# Mutations in a minibinder against bacterial glutamyl-tRNA amidotransferase

Target sequence: MTLKEQIIADMTAAMKAKDASRTSTLRMVKAAIMNREKESGTPIDDEDVLKLLRSQVKQRRDSVEQYQKANRQDLAEKETTEIAVIESYLPQAASAEEIEQAVVEAIAETGATSMKDMGAVMKASMAKLAGKNAEGRFVSETVKKKLS

Starting binder sequence: SPPETPEEKVKSRILRKILKEAAELFERIKGNAKKTSPAYRRLKFAGLRTLTLAVAKATKNQDVFVLAVELRAEGKEEEEKAVEAEPYAELAAQ

This is the structural model for those sequences.
């Protein structure tokens, strides 16, 4: 079963269970998938679905930040709930410990000593975190702490 | 009239750009005949949000920023309604 098929099946199950929030979130994801297929003219594969899901999470995280800055915690919480649904289809996020370990290993591997080595350390760190959902901003913050 | 400082020139240019974009957005909204169309609603809220964020940035006005954030939330709600109204029966039959 493809990831697209799993998402559609889960949306249908959420509708039958009368889970309004989960249904709405998955319906929006399905619509994004269908729009992507219209634009490309071909069915998308699981790798492309994963990229789309990561983009959907990133957009919602940006919304959370804006809603928080506007003192609209109610809207931020709605987005956070939707993020949790979408993230359940992604490889598990790298923990802070996993990110720190990858960065330490990358620094040792590259021989980095200062911020001018940031690009090389980032490239090596992201390679070591392949197969995990590791956000570049968390990795870059860890690298900055280790090299500053 | 007194000469504009470089900062005043930049602010004036930004404000004129914002006013031009507002006028163009208004004409697009005014010219659309079917206000209930999902495509029209998405265009309206995307355009209004973009313009309001530009004003908030140019003026550094928190109240305008809050309005832009609320327009983003309203636009998302309208998109959710539009997606929900699309062929629902196909989802249940598959």
């Amino acid at each position: 079963m493809t990831l697209k098929e799993q998402i559609i099946a889960d949306m249908t199950a959420a509708m039958k269970a009368k889970d309004a929030s989960r249904t709405s979130t998955l319906r929006m994801v399905k619509a994004a998938i269908m729009n992507r297929e219209k634009e490309s003219g071909t069915p998308i594969d699981d790798e492309d679905v994963l990229k789309l899901l990561r983009s959907q999470v990133k957009q919602r995280r940006d919304s959370v930040e804006q809603y928080q800055k506007a003192n609209r915690q109610d809207l931020a919480e709605k987005e956070t709930t939707e993020i949790a649904v979408i993230e359940s289809y992604l490889p598990q996020a790298a923990s802070a410990e996993e990110i720190e370990q990858a960065v330490v290993e990358a620094i040792a591997e590259t021989g980095a000593t200062s911020m001018k080595d940031m690009g090389a350390v980032m490239k090596a760190s992201m390679a070591k975190l392949a197969g995990k959902n590791a956000e570049g901003r968390f990795v870059s913050e860890t690298v900055k702490k280790k090299l500053s | 009239s007194p000469p504009e400082t470089p900062e005043e020139k930049v602010k004036s240019r930004i404000l004129r750009k914002i006013l031009k974009e507002a006028a163009e957005l208004f004409e697009r909204i005014k010219g659309n005949a079917k206000k209930t169309s999902p495509a029209y609603r998405r265009l309206k809220f995307a355009g209004l949000r973009t313009l309001t964020l530009a004003v908030a940035k140019a003026t550094k006005n928190q109240d305008v920023f809050v309005l832009a954030v609320e327009l983003r939330a309203e636009g998302k709600e309208e998109e959710e309604k539009a997606v929900e109204a699309e062929p629902y029966a196909e989802l249940a039959a598959q």

The site on glutamyl-tRNA amidotransferase was a largely helical surface, which the 94-residue binder initially met through helix 3. One end of that helix lay against target Gln66, Tyr67 and Ala70, the middle faced a cluster of charged residues, and the other end covered target Arg27, Met28 and Ala31.

All structures and changes in binding were computed, and none was measured experimentally. Each design added one mutation to the working design, the best up to that point, and was compared with it.

## Val66 to Trp

Changing binder Val66 to Trp sent computed binding sharply down. The valine, in helix 3, had rested against target Ala70, whereas the mutant could not be placed reliably on the target. The indole may have been too bulky for this spot. Val66 was kept.

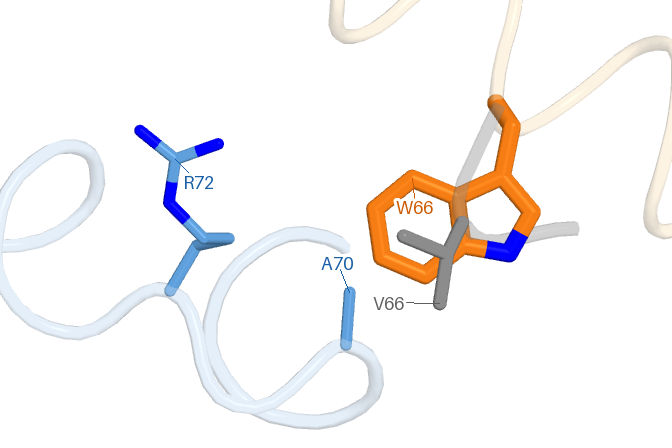
Binder Val66 to Trp beside target Ala70 and Arg72, with the old side chain gray, the new one orange and target residues blue. Dashes in these pictures mark polar contacts in a single prediction; a bond that most other predictions lack is treated as absent in the text.

## Glu79 to Asp

With Glu79 to Asp in helix 3, the design was a much poorer predicted binder. The glutamate had lain against target Met28, and the aspartate version had no dependable binding mode. Because the charge was preserved, the loss of one methylene group, and hence of reach, was a plausible cause.

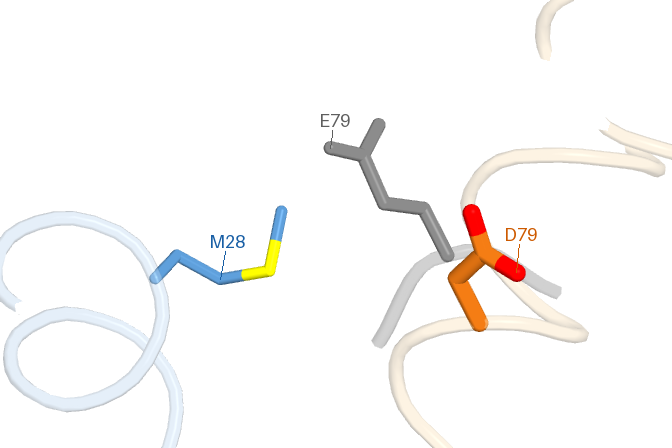
Binder Glu79 to Asp near target Met28, with the variant superimposed on the earlier pose.

## Arg72 to Val

Binder Arg72 to Val lowered predicted affinity. This helix 3 arginine had hydrogen-bonded to target Ser63 and packed against both Ser63 and Tyr67. The mutant's placement was uncertain, but a short valine side chain offers no hydrogen-bond donor and probably could not span the gap.

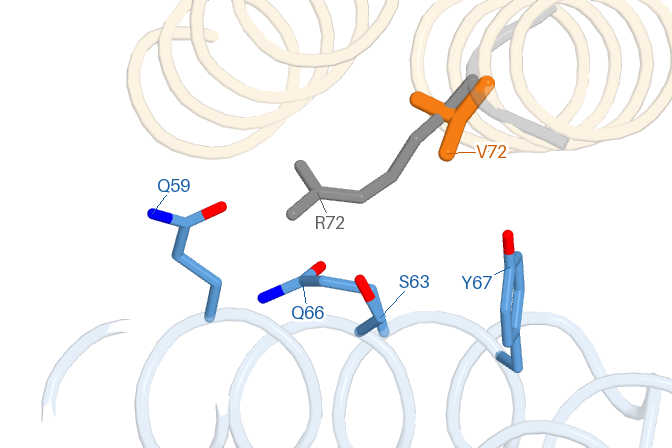
Binder Arg72 to Val among target Gln59, Ser63, Gln66 and Tyr67.

## Val83 to Tyr

The Val83 to Tyr design was expected to be a weaker binder. From late in helix 3, the tyrosine touched the same target residues as the valine: Arg27, Met28 and Ala31. The contacts alone did not explain the decline, although a compact side chain may have fitted better.

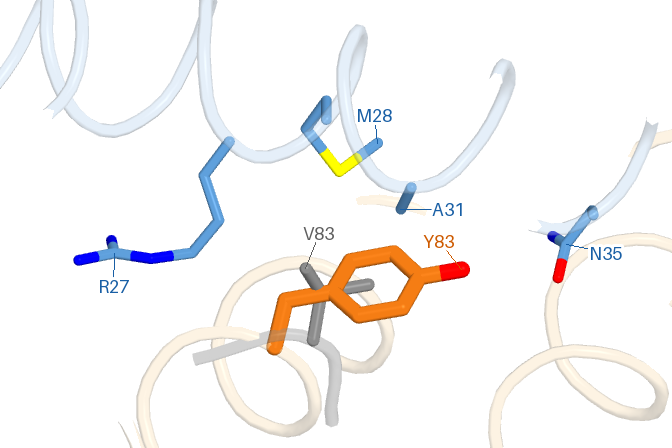
Binder Val83 to Tyr with target Arg27, Met28, Ala31 and Asn35.

## Val69 to Asn

After binder Val69 was changed to Asn, predicted affinity was far lower. The helix 3 valine had nestled against target Gln66, Tyr67 and Ala70, and no trustworthy complex emerged without it. A polar amide is costly to remove from water and likely suited this partly hydrophobic patch poorly.

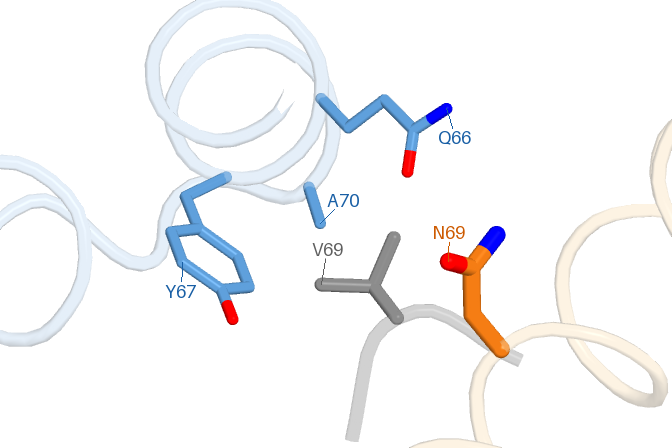
Binder Val69 to Asn, overlaid on the earlier pose, with target Gln66, Tyr67 and Ala70.

## Arg72 to Ile

Mutating binder Arg72 to Ile gave a much poorer predicted binder. As with valine, the docking became uncertain, suggesting that a branched hydrocarbon could not replace arginine's long, polar reach to target Ser63 and Tyr67. The starting sequence remained the working design.

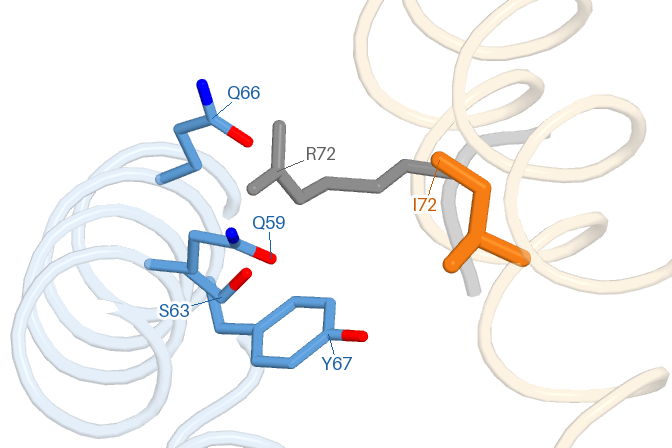
Binder Arg72 to Ile among target Gln59, Ser63, Gln66 and Tyr67.

## Ala39 to Arg

With binder Ala39 to Arg, computed binding went up greatly. The alanine, in helix 2, had made no consistent target contact. Arginine hydrogen-bonded to target Asn35 and lay along target Lys38 despite their shared positive charge.

More of helix 2 engaged as well: binder Arg42 met target Ala31, binder Arg49 hydrogen-bonded to target Gln59, and binder Leu53 touched target Asp62. Meanwhile, binder Gln62, Val66 and Glu70 in helix 3 lost contacts. The long side chain appeared to anchor a second helix on the target, and this became the working design.

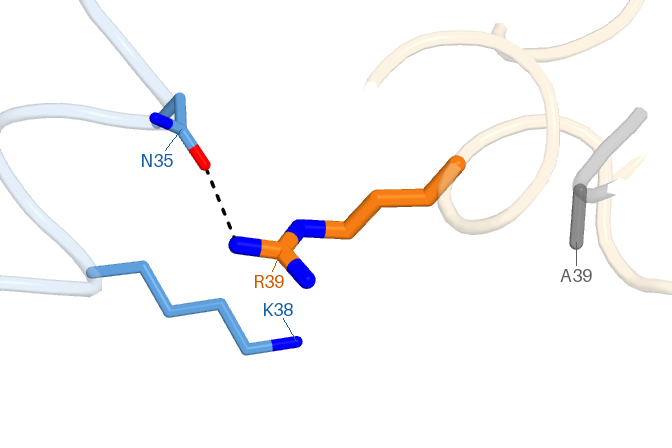
Binder Ala39 to Arg near target Asn35 and Lys38, with the old binder superimposed on the new pose.

## Arg39 to Ile

Binder Arg39 to Ile made predicted affinity much lower. Isoleucine found no lasting partner, and the helix 2 contacts of binder Arg42, Arg49 and Leu53 just described disappeared. This supported an anchoring role for Arg39, which was retained.

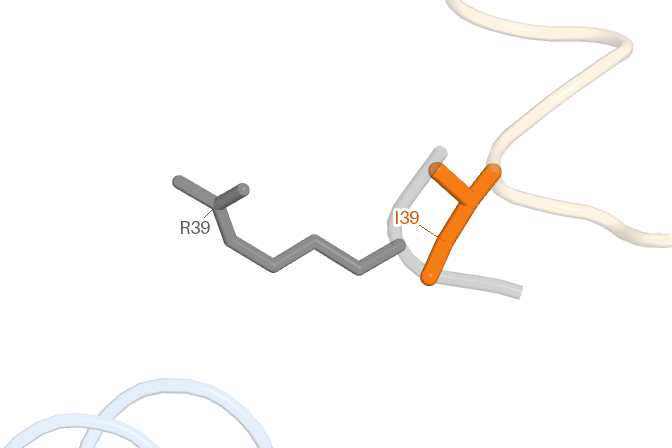
Binder Arg39 to Ile, with the old binder overlaid on the new pose and no target residue near enough to draw.

## Leu43 to Gln

The Leu43 to Gln design was expected to be a far weaker binder. The helix 2 leucine had only grazed target Asn35, and glutamine made no persistent contact. The binder nevertheless shifted: its Arg39 left target Lys38 and its Arg42 left target Ala31, while its Arg72 gained packing against target Tyr67. Leucine may have helped position the helix.

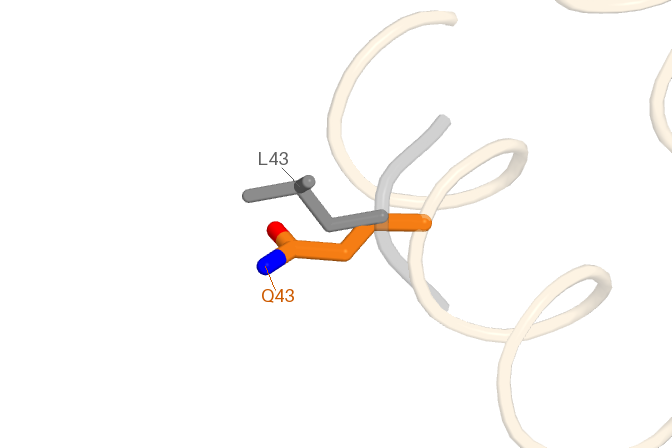
Binder Leu43 to Gln, with the old binder overlaid on the new pose and no target residue within drawing range.

## Glu84 to Phe

When binder Glu84 was mutated to Phe, computed binding went down steeply. In the working design, this helix 3 glutamate formed a salt bridge with target Arg27. A neutral ring cannot make that pairing, which may explain why no reliable complex was obtained.

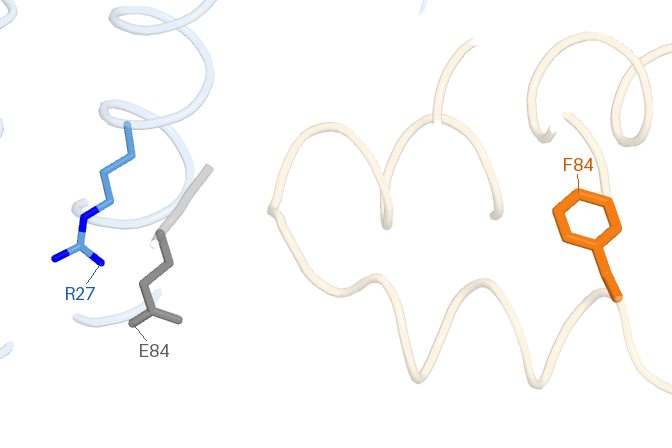
Binder Glu84 to Phe beside target Arg27, with the variant placed on the earlier pose.

## Ala73 to Met

Ala73 to Met, in helix 3, produced a poorer predicted binder. Alanine had brushed target Tyr67 and Leu75. Methionine packed more fully against Leu75, but binder Val69 lost touch with target Gln66, so the added bulk may have disturbed the neighbouring turn.

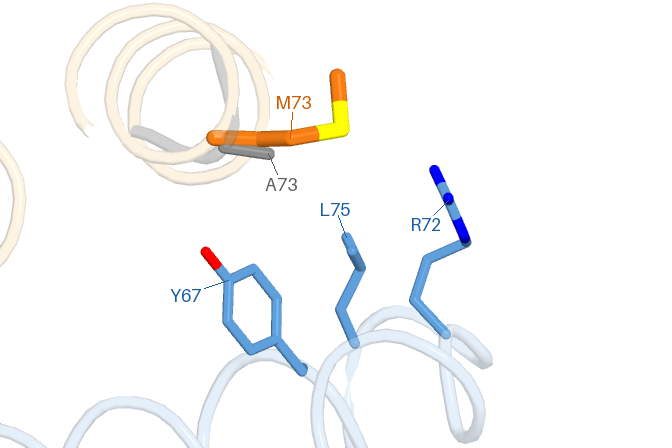
Binder Ala73 to Met with target Tyr67, Arg72 and Leu75.

## Arg39 to Glu

For binder Arg39 to Glu, predicted affinity was far lower. Glutamate only skimmed target Asn35, without the hydrogen bond or the packing against target Lys38. Binder Leu53, Ala56 and Lys57 also lost contacts around target Asp62 and Gln66, although binder Ala73 gained some. A charge opposite to Lys38 was apparently less useful than arginine's length and hydrogen-bond donors.

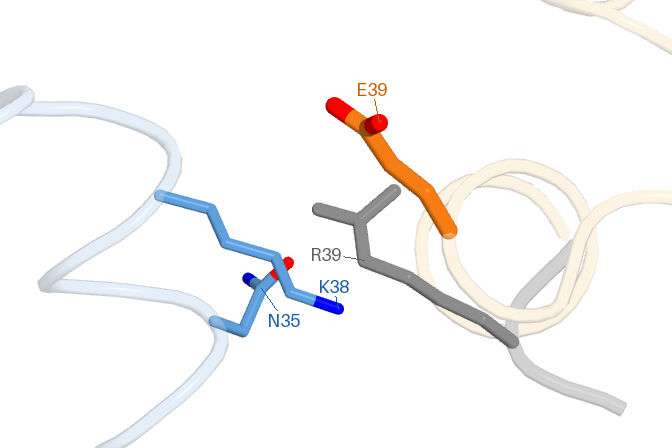
Binder Arg39 to Glu near target Asn35 and Lys38.

## Glu80 to Pro

Changing Glu80 to Pro yielded a much poorer predicted binder. The binder's glutamate had rested on target Met28 and formed a salt bridge with target Lys78, despite lying near target Glu82. Proline removed the charge and probably distorted helix 3, and the mutant's position was left unresolved.

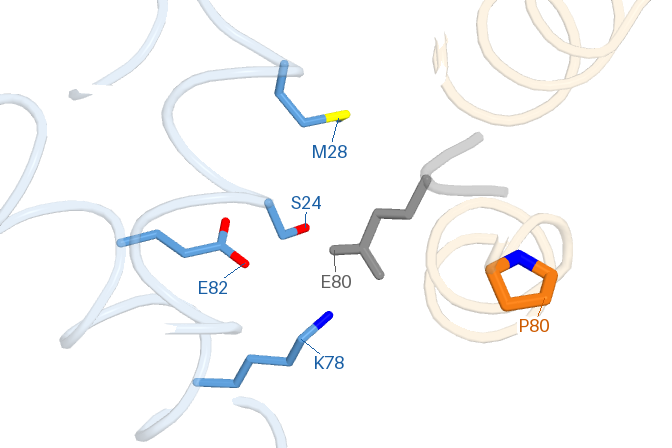
Binder Glu80 to Pro, overlaid on the earlier pose, with target Ser24, Met28, Lys78 and Glu82.

## Glu79 to Arg

Binder Glu79 to Arg drove computed binding far down. Arginine scarcely met target Met28, and binder Arg39, Arg42 and Arg49 lost contacts, while binder Ala73 settled against target Tyr67 and Leu75. Together with the aspartate result, this suggested that neither negative charge nor a long side chain sufficed alone.

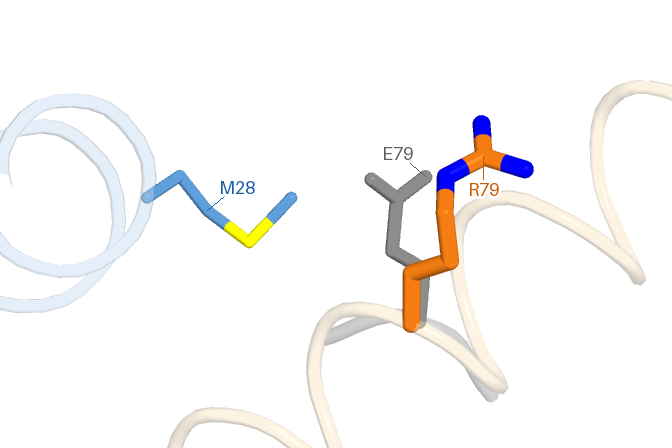
Binder Glu79 to Arg beside target Met28.

## Glu80 to Trp

With Glu80 to Trp, the design was expected to be a much weaker binder. It had no convincing placement on the target. Tryptophan suits a helix better than proline does, so the missing salt bridge to target Lys78 was a plausible shared cause, perhaps compounded here by bulk.

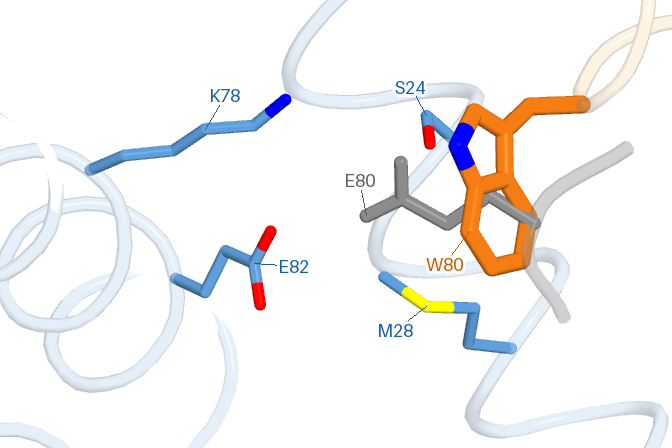
Binder Glu80 to Trp among target Ser24, Met28, Lys78 and Glu82.

## Pro87 to Tyr

After binder Pro87 was changed to Tyr, predicted affinity was higher. The proline, near the end of helix 3, had lacked a regular partner, whereas tyrosine packed against target Met11, Met15 and Arg27. Flexible methionines accommodate aromatic rings well, so this added surface probably helped, as might removing a helical proline. Binder Glu70 also regained its salt bridge to target Arg72, and binder Ala73 packed against target Leu75. The mutation was kept.

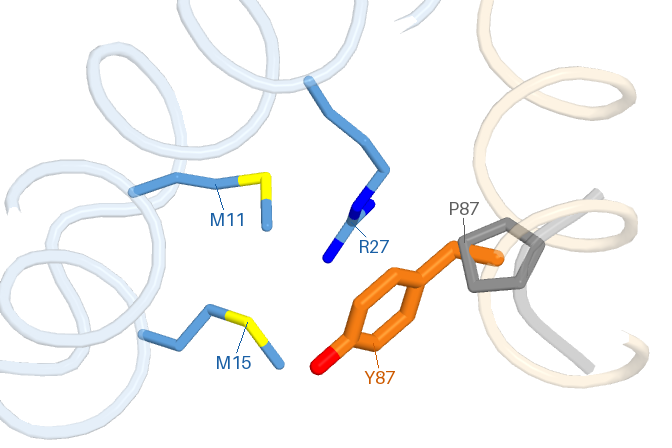
Binder Pro87 to Tyr with target Met11, Met15 and Arg27.

## The resulting design

The best design combined Ala39 to Arg with Pro87 to Tyr and was a far better predicted binder than the starting sequence, with a confidently modelled interface.

Final binder sequence: SPPETPEEKVKSRILRKILKEAAELFERIKGNAKKTSPRYRRLKFAGLRTLTLAVAKATKNQDVFVLAVELRAEGKEEEEKAVEAEYYAELAAQ

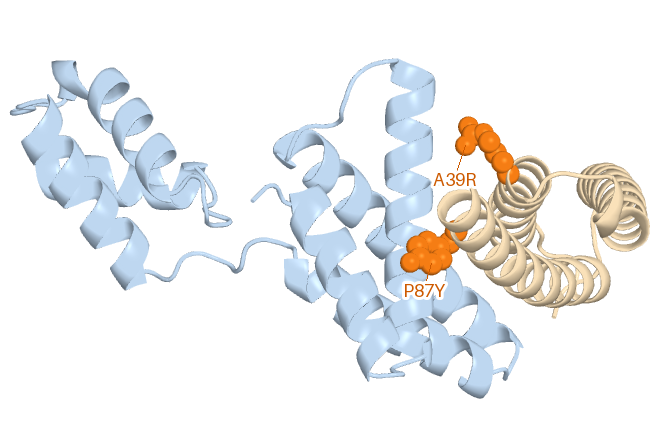
The whole final complex, with the target pale blue, the binder pale orange and the side chains changed from the start as orange spheres.

## What the target wanted from a binder

The predictions favored two helices engaging the target. On binder helix 2, they preferred a long arginine at position 39, alongside target Lys38, and a supporting leucine at 43. Binder Arg42, Arg49, Leu53, Ala56 and Lys57 extended that face.

On binder helix 3, they favored compact nonpolar residues at 66, 69, 73 and 83, arginine at 72 to reach target Ser63, and glutamate at 79 against target Met28. Glutamates at 80 and 84 paired with target Lys78 and Arg27, respectively, and an aromatic tyrosine at 87 covered target Met11 and Met15. Binder Phe65 and Lys76 also lay in the interface but were not varied.

The predictions argued against enlarging the compact residues, making Val69 or Leu43 polar, shortening the long polar side chains, or replacing the glutamates at 79, 80 and 84. Added size was favored only where it reached target surface from a position that had no contact before.